# Designing a minibinder for a glyoxalase-like protein

The target was a glyoxalase-like domain-containing protein from Actinomycetes; the sequence used may represent just one of its domains.

Target sequence: MILSRLSGAGSGFQTHFIAYRPGIDCHQPEALADFWCAALGFAVIERTAEFVSIGSPALRGEGGLMRSAGEGSGTPILTFARVPEGKGVKNRLHLDLTPHGVSQEEEVRRLIILGARPIDIGQGIQEWVVMADPEGNEFCVLPDR

The site was a helix near the target's C-terminus and the loop after it, a surface where aliphatic side chains lie beside charged ones. The binder was a 63-residue miniprotein that faced it with one helix and a β-sheet.

Starting design: MSEAERRLRRLLEAAKNNGWAISKIDGDRYRLFKRVSPNFSLAIDAVLDPDDTFELRIRPVRH

The two are predicted to dock like this:
């Protein structure tokens, strides 16, 4: 496996990190990964006894994780890791999703069909819709573009 | 099959897996139905449009 260095020259800081892959702790990685695959149009790209990783279907096969991590592609990958504890408080990190080609309302309806639900966590009247995935992880559907 | 029909078929399969009852109303229209609580149900209509898209419309149902 060969990793490429990413350049941070634009900000004046240098980094030796080559990628990031948000991890989501959950009770049922397979089921939660299926929801997010359907929501984002992703596929499972890696599976072990402990976790499931999803990303663009183009990442399936040999070298896909390397292409995402090390070549400046920036292609998102999500990893769902099994943990025994439940969610007791709201998350402090969440996804923001921007619909394209379809209205915000239609994407919200599609996500409800897939198993998400709109929630009220005290945000008030906003242009974005706060939702929970099937395990209660909060995320936002922004106004469409 | 068109791309919109393919996307709709995938959505309907996911809906079945999430407890929605699905009925075909007529050629281009489907109704997805799910009881949300003892007193409320949710209905969503999926309608194929001639421009290779589909629309989702909420139909509130009370009991």
């Amino acid at each position: 496996m060969i990793l490429s260095r990413l350049s941070g020259a634009g900000s004046g800081f240098q980094t030796h990190f080559i990628a990031y892959r948000p991890g989501i702790d959950c009770h049922q990685p397979e089921a939660l990964a299926d929801f997010w695959c359907a929501a984002l149009g992703f596929a499972v790209i890696e599976r072990t006894a402990e976790f499931v990783s999803i990303g663009s279907p183009a990442l399936r096969g040999e070298g896909g994780l390397m292409r995402s991590a090390g070549e400046g592609s920036g292609t998102p990958i999500l990893t769902f890791a099994r943990v025994p504890e439940g969610k007791g408080v709201k998350n402090r990190l969440h996804l923001d999703l921007t619909p394209h080609g379809v209205s915000q309302e239609e994407e919200v309806r599609r996500l409800i069909i897939l198993g998400a639900r709109p929630i009220d966590i005290g945000q008030g009247i906003q242009e974005w819709v706060v939702m929970a995935d099937p395990e209660g992880n909060e995320f936002c559907v922004l106004p469409d573009r | 099959m068109s791309e919109a029909e393919r996307r709709l078929r995938r959505l309907l399969e996911a809906a079945k897996n999430n407890g929605w009852a699905i009925s075909k109303i007529d050629g281009d229209r489907y109704r997805l139905f799910k009881r949300v609580s003892p007193n409320f149900s949710l209905a969503i209509d999926a309608v194929l449009d001639p421009d290779d898209t589909f629309e989702l419309r909420i139909r509130p149902v009370r009991h």

The starting interface centered on target I113, surrounded by binder L11, W20, L32, I44 and L56. Binder N18, W20 and L56 also supplied hydrogen bonds.

All structures and effects on binding described here came from computation, not experiment. Each variant was made from, and compared with, the working design, meaning the best one up to that point.

## N18F + L56W

Binder N18, in helix 1, lay against target L114 and hydrogen-bonded to its backbone. L56, in strand 4, rested on target R109, R110 and I113, with a backbone hydrogen bond to R109.

The variant was predicted to bind more weakly, and it could not be placed on the target with confidence. Phenylalanine has no side-chain hydrogen-bonding group, and tryptophan may have crowded the helix, so either mutation could have been responsible.

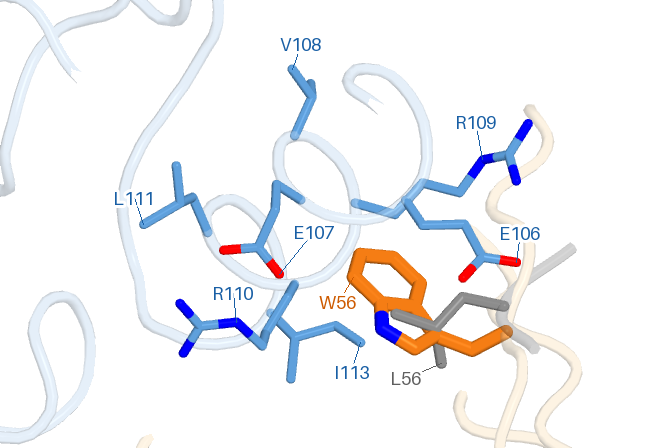
L56W overlaid on the earlier pose near target R109, R110 and I113, with the old side chain gray, the new one orange and target residues blue. Each close-up shows one of several predicted models, with close polar atoms joined by dashes; only those that persist from model to model count as bonds in the text.

## L11I + L56F

Binder L11, in helix 1, touched target R110, I113 and L114, while L56 covered the neighboring surface toward R109.

Predicted affinity was lower, with no reliable binding geometry. Both replacements were hydrophobic, but isoleucine branches closer to the backbone and phenylalanine is broad and flat. Shape may therefore have mattered at one or both positions.

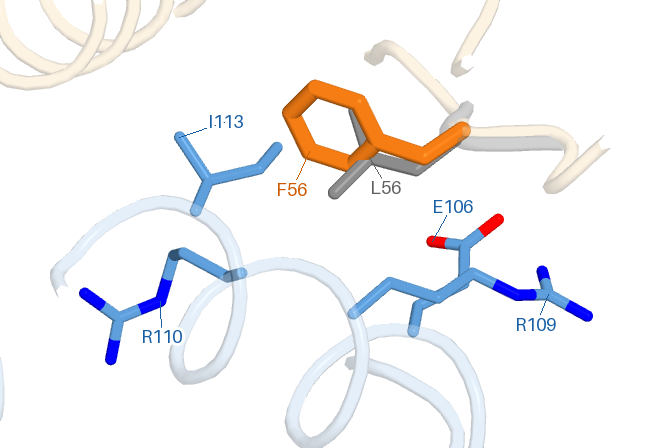
L56F superimposed on the earlier pose, with target E106, R109, R110 and I113.

## W20V + E55R

Binder W20, in a loop, leaned on target I112 and I113 and hydrogen-bonded to the I113 backbone. E55, in strand 4, only grazed target E106.

The pair was predicted to bind more weakly, and its placement was uncertain. Valine lacks both the broad ring and the NH donor of tryptophan, a plausible cause, although the accompanying charge reversal was not separated from it.

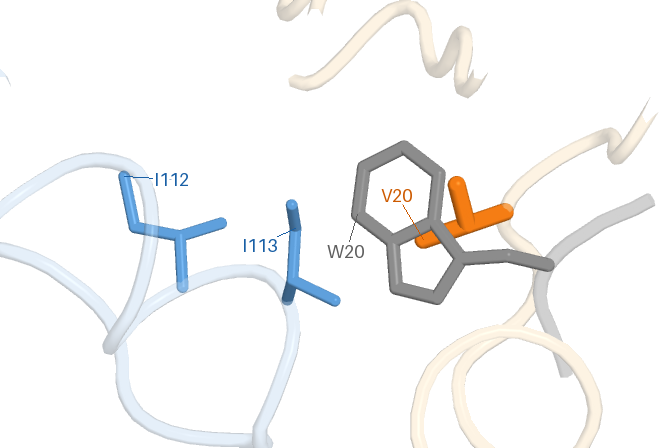
W20V beside target I112 and I113.

## L11F + N18H

Both mutations fell in binder helix 1, where L11 met target R110, I113 and L114, and N18 bonded to the L114 backbone.

Predicted affinity fell, and no trustworthy complex emerged. Histidine can donate a hydrogen bond, but its geometry differs from that of asparagine. Either new ring may have fitted poorly between the two helices.

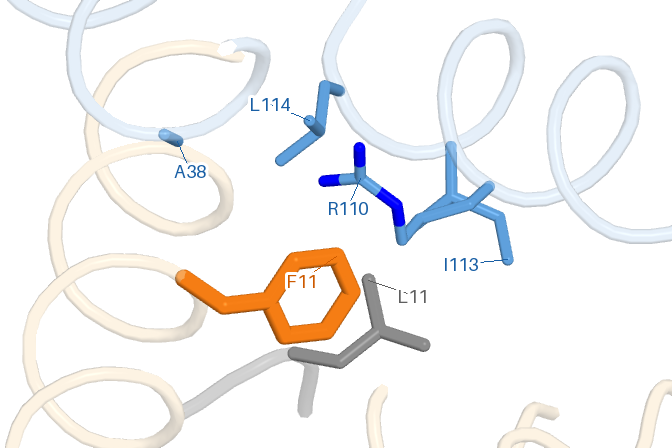
L11F with target R110, I113 and L114.

## N18H + L32M

Here the replacement of binder N18, the partner of target L114, was combined with a mutation in strand 2, where L32 rested against target I113.

This variant was also predicted to bind more weakly, without a well-defined pose. Histidine was common to this variant and the last, which cast suspicion on it. However, flexible methionine might also have supported I113 less well than leucine did.

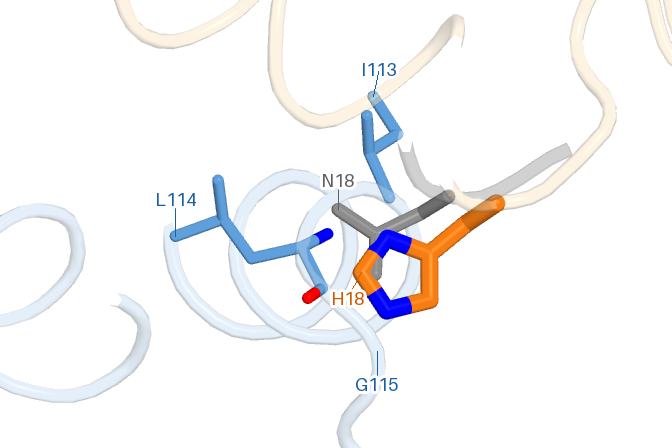
N18H near target I113, L114 and G115.

## L32M + L56K

Binder L32 and L56 both touched target I113, and L56 also reached R109 and R110.

The outcome was lower predicted affinity and an unresolved binding mode. Lysine would have brought a positive charge into a nonpolar cluster beside two target arginines, a likely mismatch, though the methionine may have contributed.

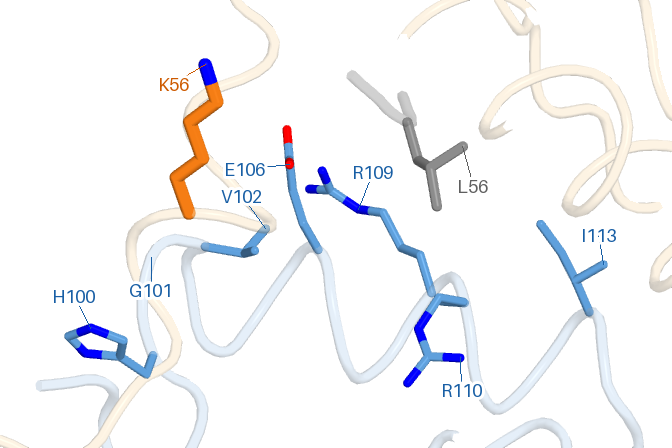
L56K overlaid on the earlier pose near target E106, R109, R110 and I113.

## W20S

This mutation altered only binder W20, which covered target I112 and I113 and bonded to the I113 backbone.

The variant was predicted to bind more weakly and had no dependable pose. Here the effect belonged to position 20 alone. Serine, like valine earlier, was probably too small to replace the ring's packing, and its hydroxyl probably could not reach the same backbone partner.

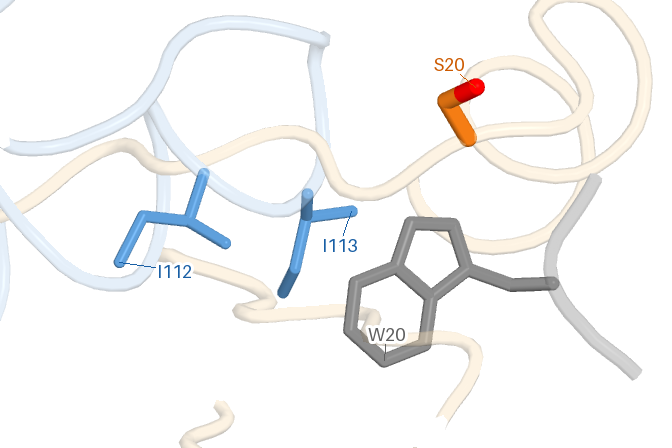
W20S placed on the earlier pose, with target I112 and I113.

## L56Y + R57I

These were neighbors in binder strand 4: L56 lay across target R109, R110 and I113, whereas R57 only brushed R109.

Predicted affinity dropped, and the binder's position was again uncertain. Tryptophan, phenylalanine, lysine and tyrosine at position 56 had now all accompanied a loss. That suggested a space suited to leucine, although each had come with a second mutation.

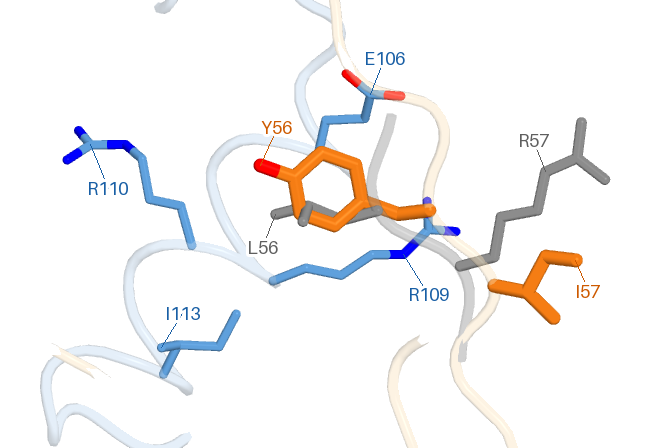
L56Y + R57I superimposed on the earlier pose near target E106, R109, R110 and I113.

## A14F + A15F

In binder helix 1, A14 made glancing contact with target L114, and A15 with target I113.

With both rings added, the binder was predicted to bind more weakly and found no convincing placement. Light contact need not mean spare room: the phenylalanines may have pushed the helices apart or disturbed the binder's own fold.

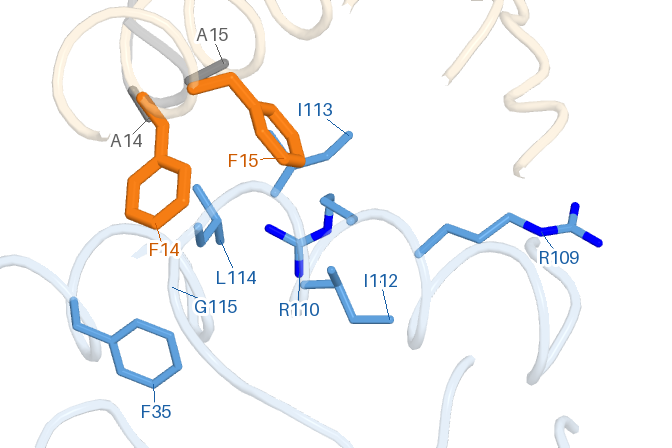
A14F + A15F overlaid on the earlier pose near target I112, I113, L114 and G115.

## L32E + E55R

Binder L32 belonged to the nonpolar cluster around target I113, and E55 sat at the fringe, just reaching target E106.

Predicted affinity was lower, and the complex could not be modelled reliably. A carboxylate against isoleucine would lose water without gaining a polar partner, making L32E the likelier cause, though it was not tested alone.

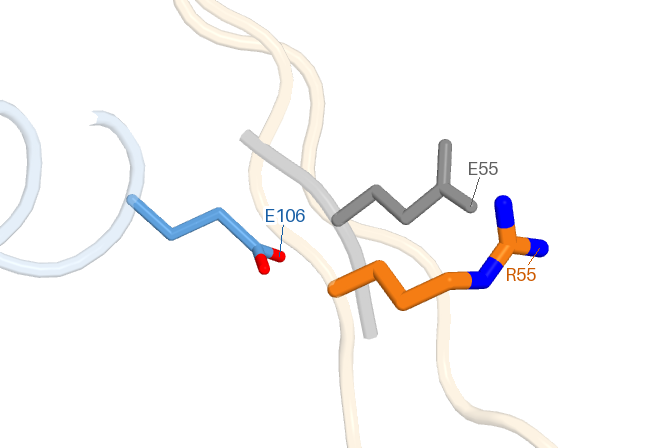
E55R beside target E106.

## N18T + F54Y

Binder N18 touched target L114 and bonded to its backbone, while F54, in strand 4, skimmed target E106.

Predicted affinity was essentially unchanged, so the starting design remained the working design. T18 kept the contact with L114 but hydrogen-bonded to the backbone of I113 instead, and Y54 lightly touched E106 and R110. Position 18 thus seemed to accept another small polar residue, whereas the variants with rings there had fared worse.

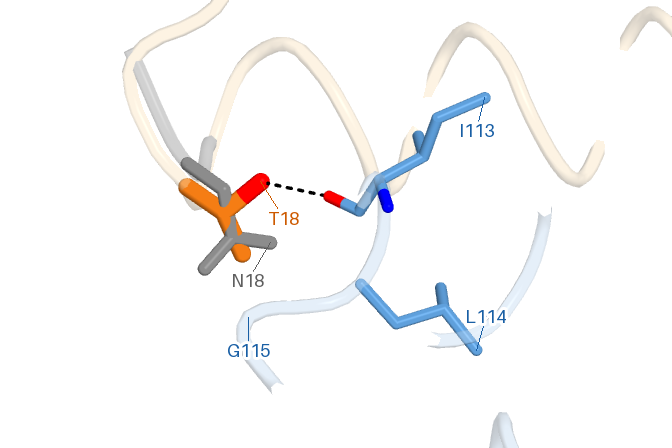
N18T with target I113, L114 and G115.

## V36W

Binder V36, in strand 2, had no consistent contact with the target.

The variant was predicted to bind more tightly and became the working design. W36 settled against target I112. The large indole probably bridged a gap that valine could not, extending the hydrophobic interface while leaving the residues around I113 unaltered.

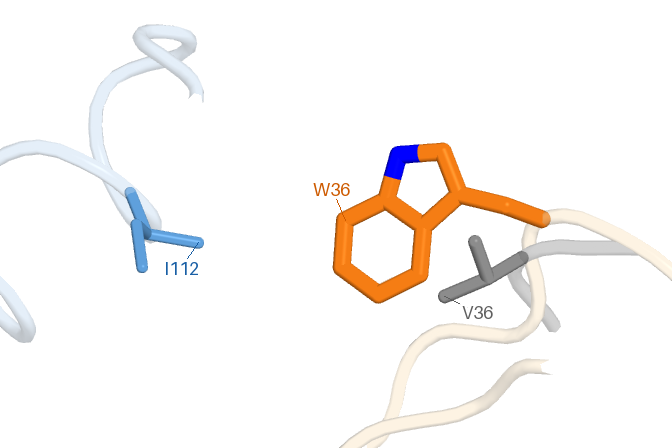
V36W next to target I112.

## F40D + R57E

Binder F40, in strand 3, made no lasting target contact, and R57 lay at the edge of target R109.

Predicted affinity was much higher, and both mutations joined V36W in the working design. D40 formed a salt bridge with R117 in the target loop, against which W36 now also rested. E57 still only brushed R109, and binder L11 lost its contact with R110.

The salt bridge was the most visible explanation, but replacing a positive charge with a negative one near the target's arginines may also have helped. The gain could not be divided between the two mutations.

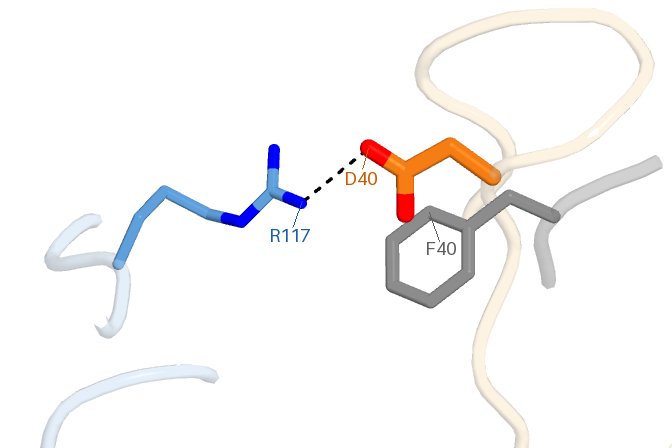
F40D with target R117.

## L42V + E55R

In the working design, L42 of strand 3 lay against target I112, and E55 made slight contact with target E106.

The variant was predicted to bind about as tightly as before and was not kept. V42 no longer reached the target, W36 lost its contact with I112, and binder I44 gained one with R109. R55 merely grazed E106, with no salt bridge. The effects may have been small or may have cancelled. This tolerance of E55R also suggested that W20V and L32E had driven the earlier losses.

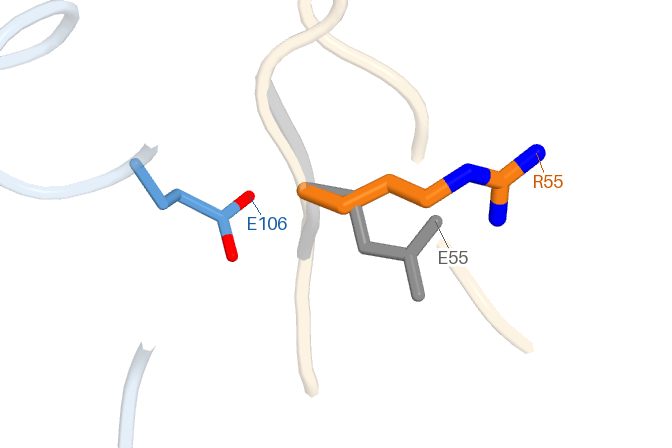
E55R near target E106.

## A15G + I58E

Binder A15, in helix 1, lightly touched target I113, and I58, in strand 4, rested on target R109.

The pair was predicted to bind more tightly, and both mutations were carried forward. G15 remained at the margin of I113, and E58 lay along R109 without forming a salt bridge. Binder L11 regained R110 and I44 gained R109, while L56 lost a backbone hydrogen bond that it had been making to E106.

Glutamate may have suited the positive surroundings, or glycine may have let the helix settle differently. The contacts did not distinguish these explanations.

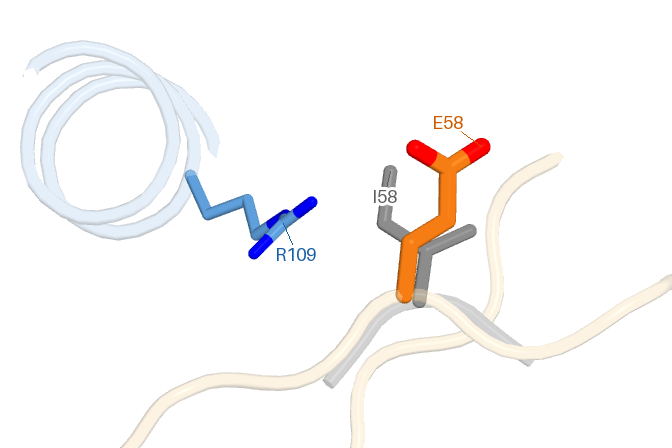
I58E beside target R109.

## K16R + W36F

Binder K16, in helix 1, had no persistent target contact, whereas W36 spanned target I112 and R117.

Predicted affinity was lower than for the working design. R16 still made no steady contact, and F36 only skimmed I112, losing R117. The smaller ring was the probable cause, since it appeared unable to cover both residues.

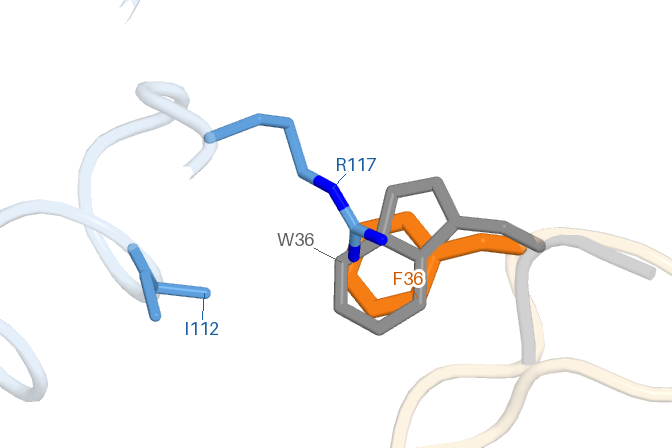
W36F with target I112 and R117.

## W36M + E55T

Binder W36 rested on target I112 and R117, and E55 now sat close to the like-charged target E106.

This combination was predicted to bind more weakly. T55 made contact with E106 without the repulsion, but M36 scarcely reached I112, and the salt bridge from binder D40 to R117 disappeared. Tryptophan may have helped position R117 for that bridge, although the bridge had survived with phenylalanine.

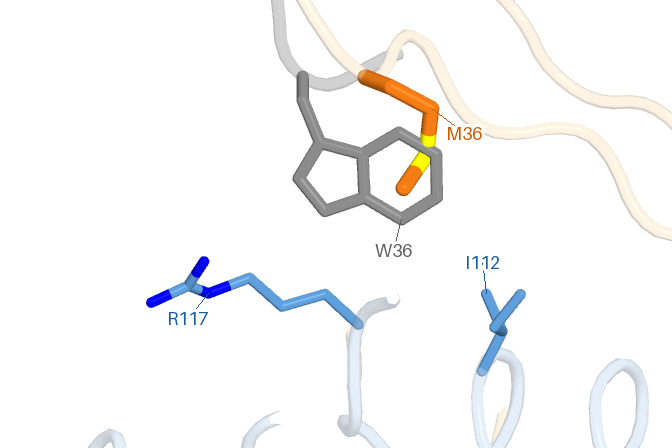
W36M near target I112 and R117.

## I44N

Binder I44, in strand 3, was in contact with target R109 and I113.

Predicted affinity was far lower, and no credible pose remained. Asparagine is not much smaller than isoleucine, but it is polar. Placing its amide in the cluster around I113 probably sacrificed hydrophobic packing and left hydrogen-bonding groups unsatisfied.

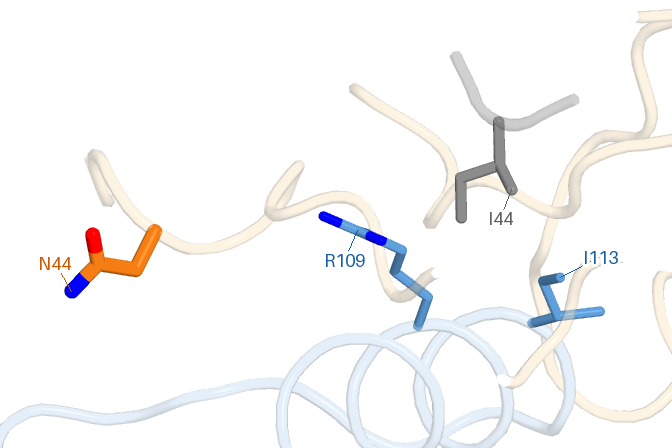
I44N superimposed on the earlier pose, with target R109 and I113.

## The resulting design

The best design carried A15G + V36W + F40D + R57E + I58E. It was predicted to bind much more tightly than the starting design, and its interface was modelled with confidence.

Final sequence: MSEAERRLRRLLEAGKNNGWAISKIDGDRYRLFKRWSPNDSLAIDAVLDPDDTFELEERPVRH

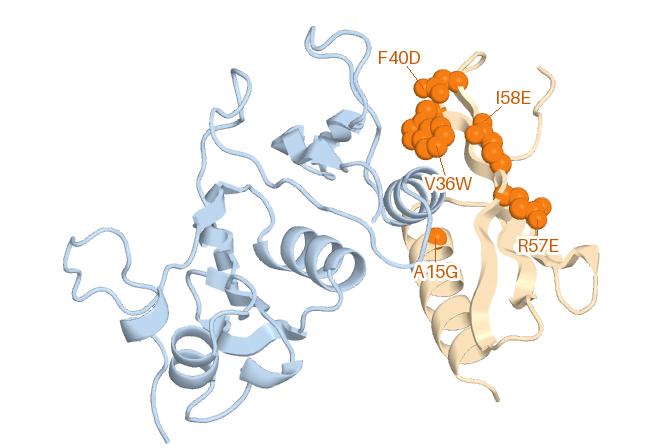
The whole final complex, with the target pale blue, the binder pale orange and side chains that differ from the start shown as orange spheres.

## What this target wants from a binder

The predictions favored a closely fitted hydrophobic cluster around target I113, made of binder L11, L32, I44 and L56 together with W20. Single mutations supported tryptophan at 20 and a nonpolar residue at 44; the case for the leucines rested on paired mutations. Hydrogen bonds to the target backbone from W20 and a small polar residue at 18 bordered this cluster.

Beyond it, the predictions favored tryptophan at 36, covering target I112 and R117, and aspartate at 40, paired with R117. Glutamates at 57 and 58, near target R109, also belonged to improved variants, though neither was tested alone. Positions 42, 54 and 55 appeared more tolerant.

The changes to avoid, by these predictions, were polar or charged residues within the cluster, smaller replacements for either interface tryptophan, and rings at 11, 14, 15, 18 or 56. The predicted gains came from keeping the center intact while extending packing and complementary charge around its edge.